# Tuning a minibinder against PTS sugar transporter subunit IIB

The target was PTS sugar transporter subunit IIB from Bacillota.

Target sequence: MIHIGMFCFAGMSTSVLVSRMNEYAAKKGIACSIEAYPETEVANKAKDLDIVLIGPQIKYMRKRIEQICSPLNVKVMVVSNVDFGRMDAAHVLDEALKLIEAV

Starting binder: SFENLSEEEKEREVEKLVRELMERFEKIIMENRDFYLELLKSPKGVEIYDRAIDRMNEAAEEALKNHDLEKLREDFEKIFEEFLEAAKKLLESQ

This is the structural model for those sequences.
Amino acid sequence: MIHIGMFCFAGMSTSVLVSRMNEYAAKKGIACSIEAYPETEVANKAKDLDIVLIGPQIKYMRKRIEQICSPLNVKVMVVSNVDFGRMDAAHVLDEALKLIEAV
Amino acid sequence: SFENLSEEEKEREVEKLVRELMERFEKIIMENRDFYLELLKSPKGVEIYDRAIDRMNEAAEEALKNHDLEKLREDFEKIFEEFLEAAKKLLESQ
């Protein structure tokens, strides 16, 4: 089971995207779980995750988040503005899972 | 008062304001979903949207360095107004 955390400001956009990602994963038979967290929770949650997704609105926090995640071997990806704006859950999840397959 | 806060406390106040301003932007996007989905159908519309988000992040980074909350508010307001103007102009031309 791949554990994915989507970190952004709390809001409808993040909830909709995460819900659609879980629906897409279930439809495709992908063994992953996606959950939304506030941006302040990265340090508390990162050790339990395989992948950290950063919402485009908190891109300015990327270096700080990478510093937390790198020692934990947690993969980090910034969700593109386009994917977030379009709620393109399939593309977001497909790109995120490539991080687990990369060497 | 703000000027009596530590460096870390000032950064927390900046981050709190960034969250508030970004959440307001996101709410408007979700409330006008059809307009924004139409905008994102073209490469030009994508560029307009990308630019707005990038400018907001740049303003946030600047505010973390200078702790100027009033400028941060002004920057976000200007960015949003220019975004709406550019987006409406593009969609009216189609």

All structures and changes in binding described here were predicted by computation, and none was confirmed by measurement.

## Around the target's Tyr60 and Phe9

With A60V applied, predicted binding was maintained. Binder position 60, in helix 3, rested against the target's Tyr60 as either alanine or valine, so the extra methyl groups found no new partner. The starting sequence remained the working design.

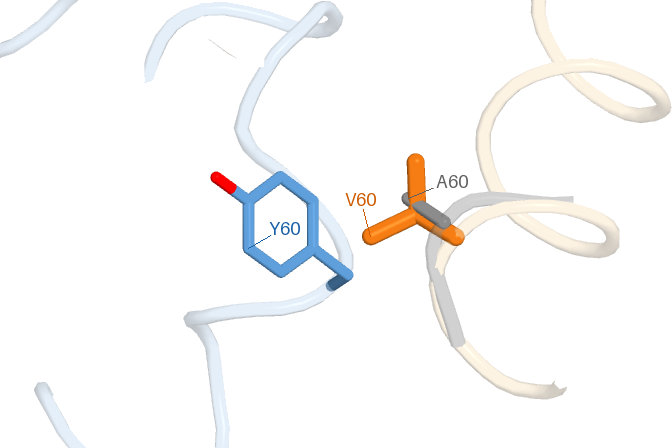
A60V beside the target's Tyr60, with the old side chain in gray, the new one in orange and the target in blue. Here and below, any dashes link polar atoms that lie close in one sampled model; only those that persist from model to model count as bonds in the text.

L37Y/N57Y rendered the binder far less potent in the prediction. The binder's Leu37 had only grazed the target's Gly85, but its Asn57 had hydrogen-bonded to the target backbone at Pro56, Lys59 and Tyr60. A bulky tyrosine probably could not stand in for that small amide, although this candidate could not be placed reliably enough to read its contacts.

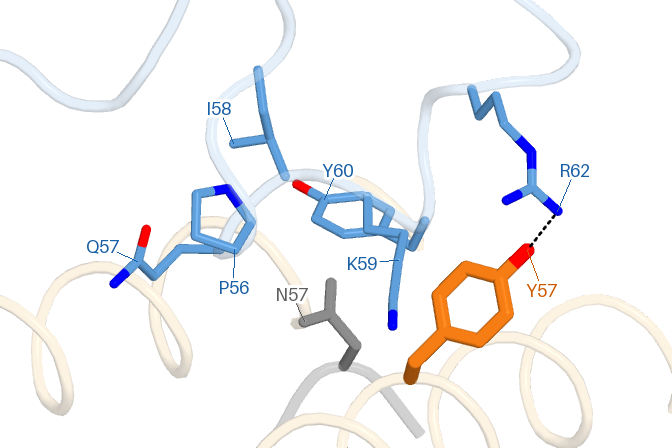
N57Y with the target stretch from Pro56 to Tyr60, plus Arg62.

The E23K/I28G candidate was expected to bind about as well as the working design. In binder helix 1, position 23 leaned on the target's Phe9 whichever charge it carried, while position 28 made no lasting contact before or after. Neither substitution was kept.

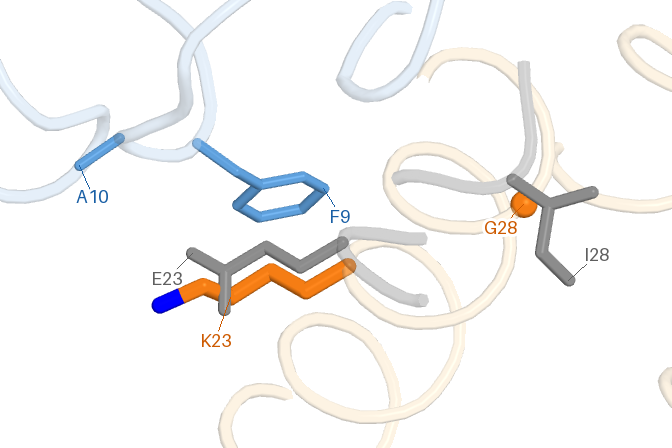
E23K/I28G with the target's Phe9 and Ala10.

## Helices 1 and 3 against the target's Asn81, Met12 and Tyr60

For D50S/E81K, the computed binding outlook was positive, and this became the working design. Serine at binder position 50 stayed against the target's Asn81 but gave up the aspartate's hydrogen bond, and binder position 81, in helix 4, had no stable partner in either form. Both substitutions made the binder less negative, but the contacts did not explain the gain.

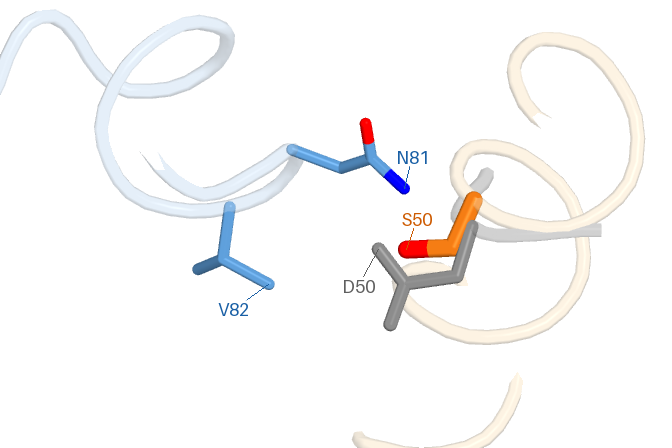
D50S beside the target's Asn81 and Val82.

Following M30F/S50A, the binder was predicted to bind more weakly. Its flexible Met30 had touched the target's Met12, Ser13 and Met87, whereas the stiffer phenylalanine reached only Met12. Binder Ala50 still met the target's Asn81, now without a hydroxyl, so either change could have contributed.

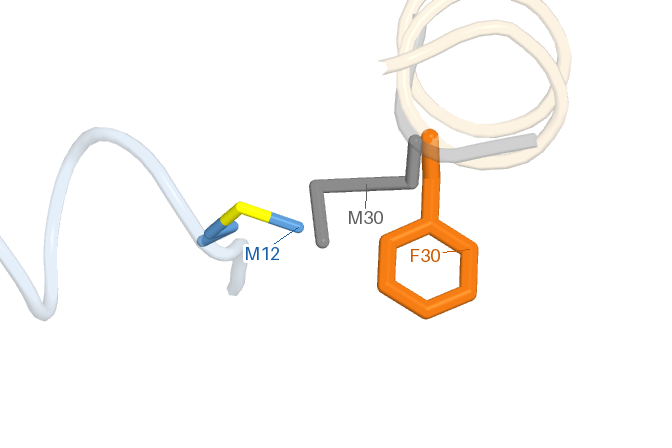
M30F near the target's Met12, with the old binder laid onto the new pose.

No effect on affinity was expected from V18I. The longer side chain in binder helix 1 sat against the target's Tyr60 just as valine had, and valine stayed.

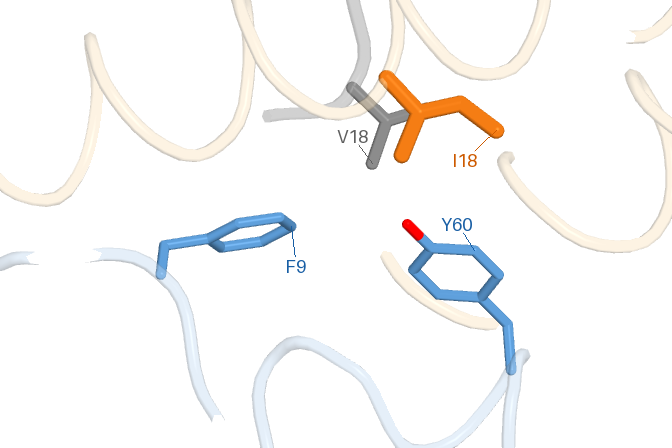
V18I with the target's Phe9 and Tyr60.

With V18T/I53F applied, modelled binding was reduced. Binder Thr18 kept the contact with the target's Tyr60 but brought a polar group to it. In helix 3, Phe53 held on to the target's Asn81 while trading Pro56 for Gln57. Either the added polarity or the loss of a nonpolar fit against proline may have been costly.

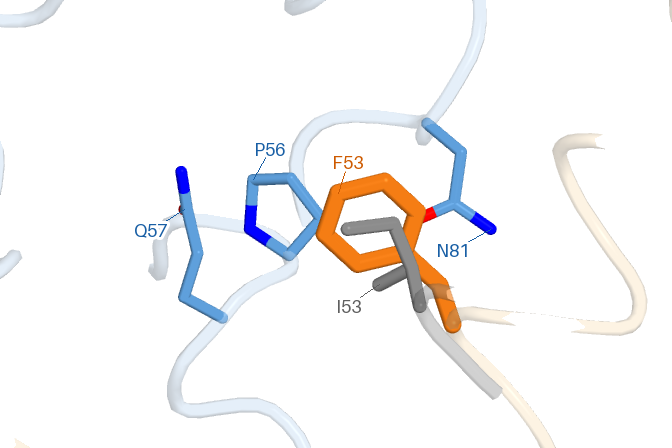
I53F among the target's Pro56, Gln57 and Asn81.

E61K left the binder's predicted potency essentially unchanged. Glutamate and lysine in helix 3 both lay against the target's Tyr60, suggesting that this contact used the side chain's carbon stem more than its charged tip.

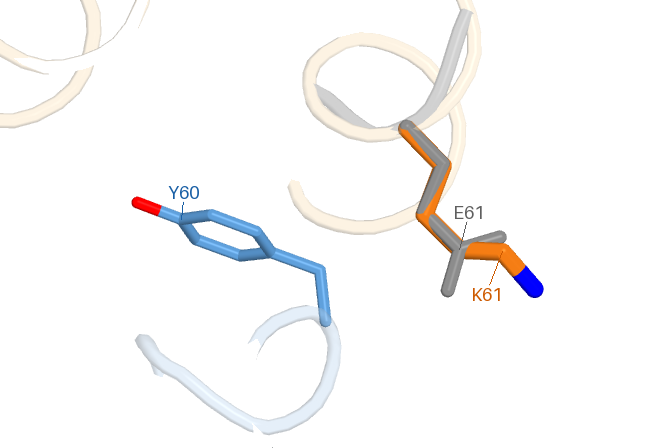
E61K beside the target's Tyr60.

## From outlying helix 4 to the target's Ser13 and Gly85

The L91A candidate was predicted to bind better and became the working design. Neither leucine nor alanine at this helix 4 position held a contact with the target, so any benefit was presumably indirect.

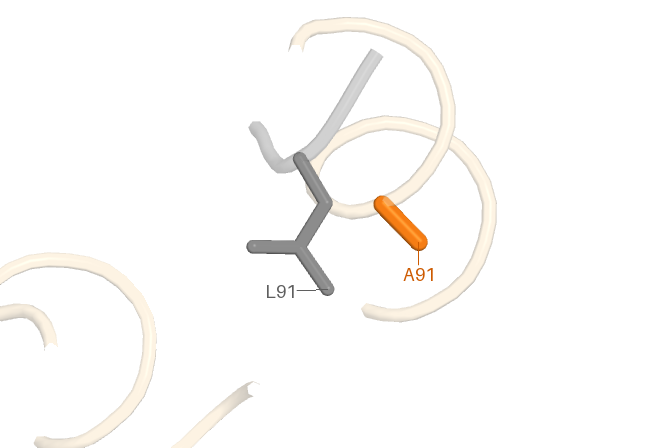
L91A, with no target residue near enough to be drawn.

The modelled outlook for E26D was positive, and it was carried forward. The binder's Glu26 had hydrogen-bonded to the target's Ser13 and Gln57. Aspartate, one carbon shorter, let go of Gln57, kept Ser13 and added bonds to the backbone of Met12 and Ser13. These target residues lie at the start of a helix, where exposed backbone NH groups often welcome a carboxylate, which may explain the gain. The binder's Arg19 also settled against the target's Glu39.

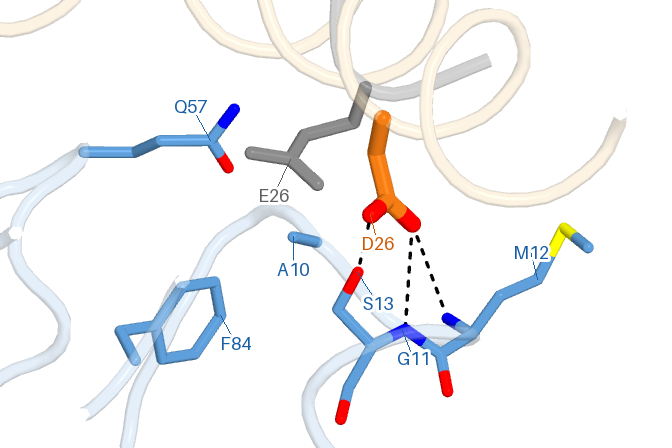
E26D with the target's Ala10 through Ser13, Gln57 and Phe84.

Following Y49M, computed binding was far weaker. The binder's Tyr49, in helix 3, had covered the target's Asn81 and Gly85, while methionine found no lasting partner. Binder Arg19 also lost its packing against the target's Glu39. Glycine leaves the backbone exposed, and a broad ring probably suited that surface better than a thin, flexible chain.

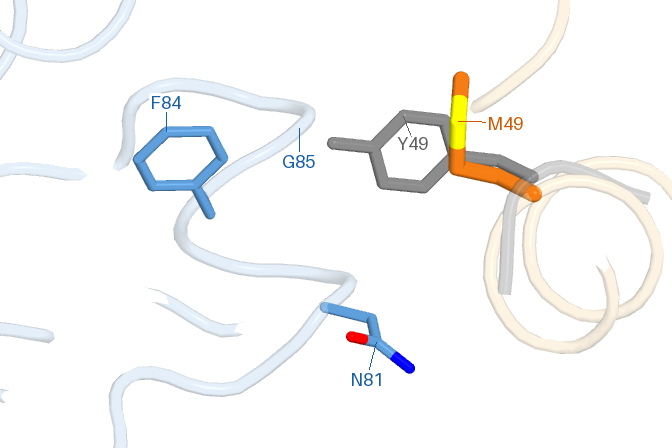
Y49M with the target's Asn81, Phe84 and Gly85.

## The target's Phe9 loop, Lys59 and Met87

The expected effect of E23W on affinity was negligible. The binder's Glu23 had rested on the target's Phe9, whereas tryptophan merely brushed Ala10 and Gly11, apparently putting little of its large ring to use.

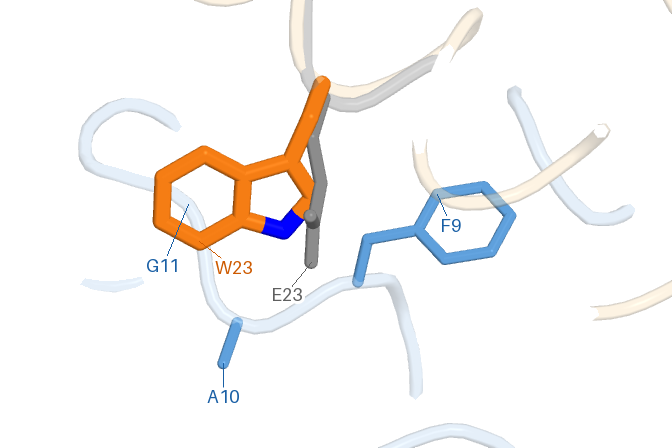
E23W near the target's Phe9, Ala10 and Gly11.

With N57Y/L64W applied, predicted binding fell sharply. Binder Tyr57 still touched the target's Lys59 but lacked the asparagine's backbone hydrogen bonds, and position 64 shifted from the target's Tyr60 to its Arg64. Packing was also lost between binder Glu61 and target Tyr60, and between binder Arg19 and target Glu39. Both candidates containing N57Y fared very poorly, which pointed to those hydrogen bonds without isolating them.

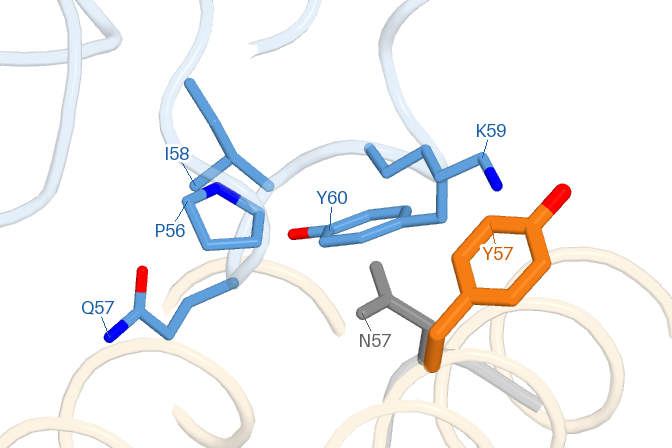
N57Y against the target stretch from Pro56 to Tyr60.

E23W/M30L rendered the binder less potent in the model. Its Trp23 lay on the target's Phe9, as glutamate had, but its Leu30 kept only Met12 and lost Ser13 and Met87. Since E23W alone had been neutral, M30L was the likelier cause, perhaps because branched leucine lacks methionine's reach.

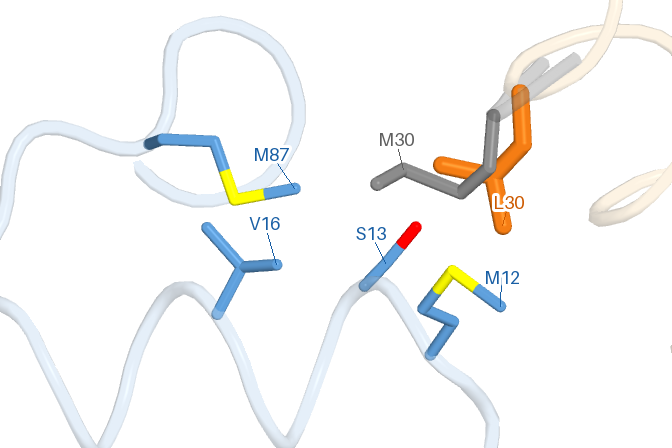
M30L with the target's Met12, Ser13, Val16 and Met87.

The R33I/V46A candidate was expected to bind better and became the working design. In binder helix 2, Arg33 had sat near the target's Arg20, and isoleucine replaced that pairing of positive charges with a nonpolar contact to Met87. Binder Ala46 nestled against the target's Val82, where valine had only skimmed Val82 and Arg86. Relieved repulsion and a closer fit could both have helped, even though binder Arg19 stopped packing against the target's Glu39.

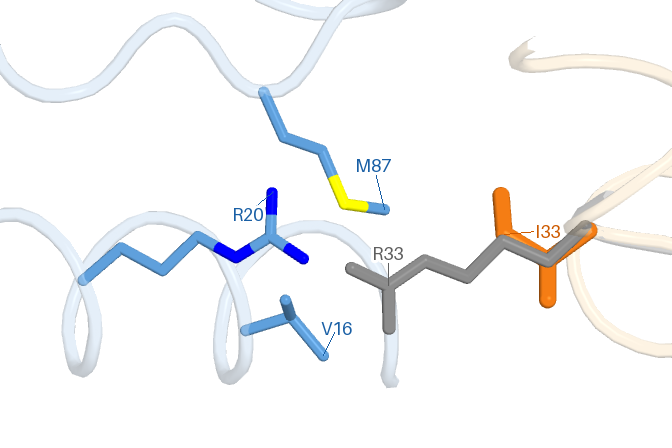
R33I with the target's Val16, Arg20 and Met87.

## Between the target's Gln57 and Phe84

For M22F/I53F, the predicted outlook was strongly negative. Binder Phe22 retained the target's Phe9 and Gln57 as neighbors but lost the backbone hydrogen bond to Gln57. Binder Phe53 added the target's Gln57 and Phe84 to Pro56 and Asn81, while the target's Met87 switched from binder Met30 to Leu37. Two new rings around Gln57 may have crowded the interface.

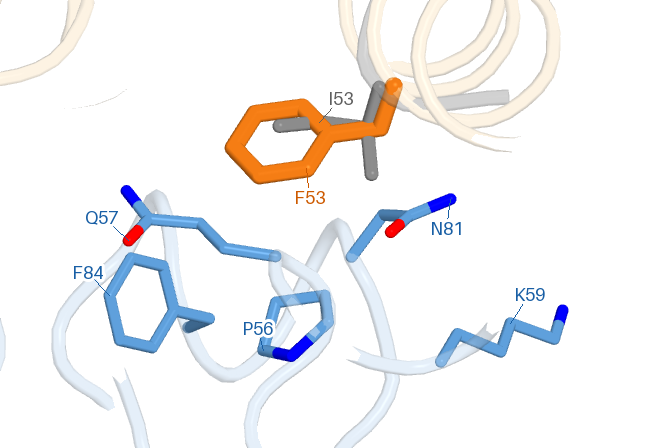
I53F with the target's Pro56, Gln57, Lys59, Asn81 and Phe84.

Following V18T/I53F, now on the updated working design, binding was again computed to be weaker. Binder Thr18 touched the target's Phe9 as well as Tyr60, and binder Phe53 again added Gln57 and Phe84. However, the binder's Met22 lost its backbone hydrogen bond to the target's Gln57, hinting that the wider contact came with a poorer fit.

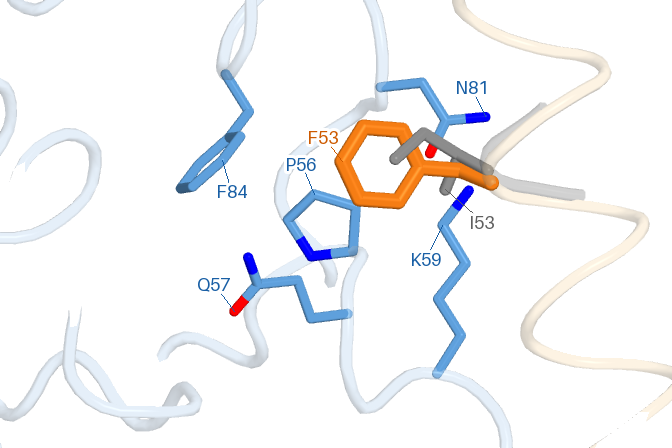
I53F amid target residues including Pro56, Gln57 and Phe84.

No appreciable effect on affinity was expected from M22F/H67L. Binder Phe22 stayed on the target's Phe9 and Gln57 without the backbone hydrogen bond, and loop position 67 engaged the target in neither form. Losing that bond therefore seemed insufficient on its own to explain the preceding setbacks.

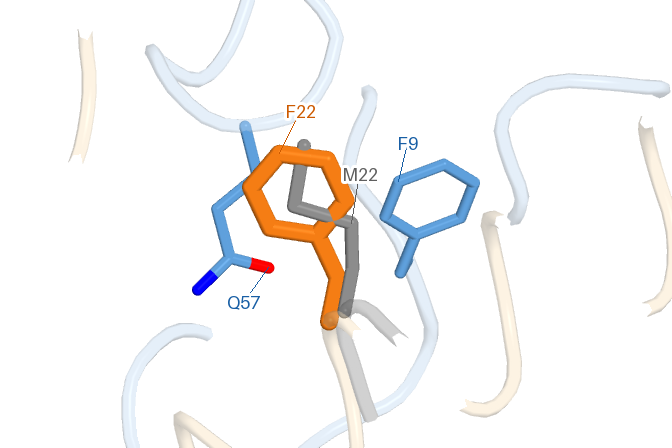
M22F beside the target's Phe9 and Gln57.

With Y49W/I53F applied, modelled binding was reduced. Binder Trp49 preserved the contacts with the target's Asn81 and Gly85 and added a hydrogen bond to the Asn81 backbone. Binder Phe53 once more spread onto the target's Gln57 and Phe84, and Met22 lost its bond to Gln57. Every candidate containing I53F fell behind, suggesting that the ring was too large, though it was never tried alone.

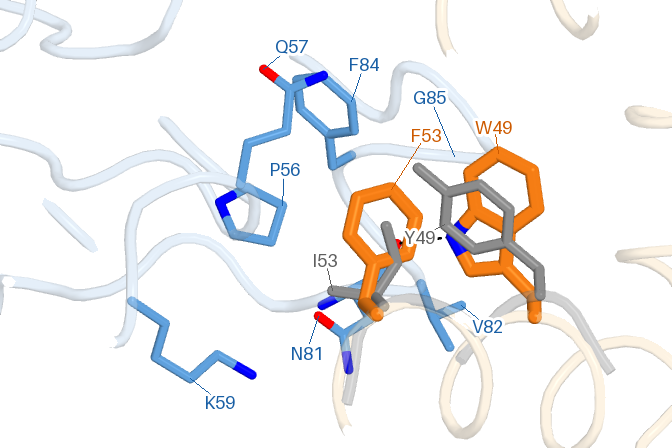
Y49W/I53F with target residues including Pro56, Gln57, Asn81, Phe84 and Gly85.

## The interface as a whole

The best design carried E26D/R33I/V46A/D50S/E81K/L91A. It was predicted to bind far better than the starting binder, with a confidently modelled interface.

Final sequence: SFENLSEEEKEREVEKLVRELMERFDKIIMENIDFYLELLKSPKGAEIYSRAIDRMNEAAEEALKNHDLEKLREDFEKIFKEFLEAAKKLAESQ

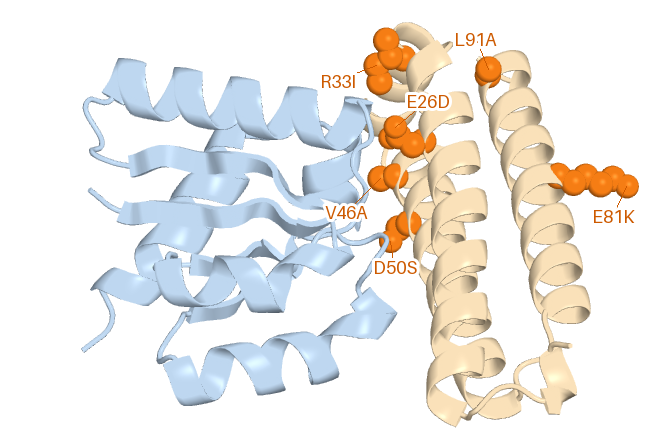
The whole final complex, with the target in pale blue, the binder in pale orange and the substituted side chains as orange spheres.

The predictions favored short polar side chains that could bond to the target's backbone: binder Asp26 at the target's Met12 and Ser13, and binder Asn57 at Pro56, Lys59 and Tyr60. They also favored an aromatic ring at binder position 49 over the target's Asn81 and Gly85, and a flexible methionine at position 30 spanning Met12, Ser13 and Met87. Nonpolar Ile33 and small Ala46 and Ser50 suited the binder too, though each arrived as half of a pair. In the final model, Ser50 did hydrogen-bond to the target's Asn81.

Around these, binder positions 18, 60, 61 and 64 enclosed the target's Tyr60, where modest single changes made little predicted difference. Salt bridges from binder Glu15, Arg19 and Asp54 to the target's Arg64, Glu39 and Lys59, respectively, were present but never tested by substitution.

On this evidence, the predictions favored avoiding bulky rings at binder positions 53 and 57, the loss of the ring at 49, stiffer or branched replacements at 30, and probably a positive charge facing the target's Arg20.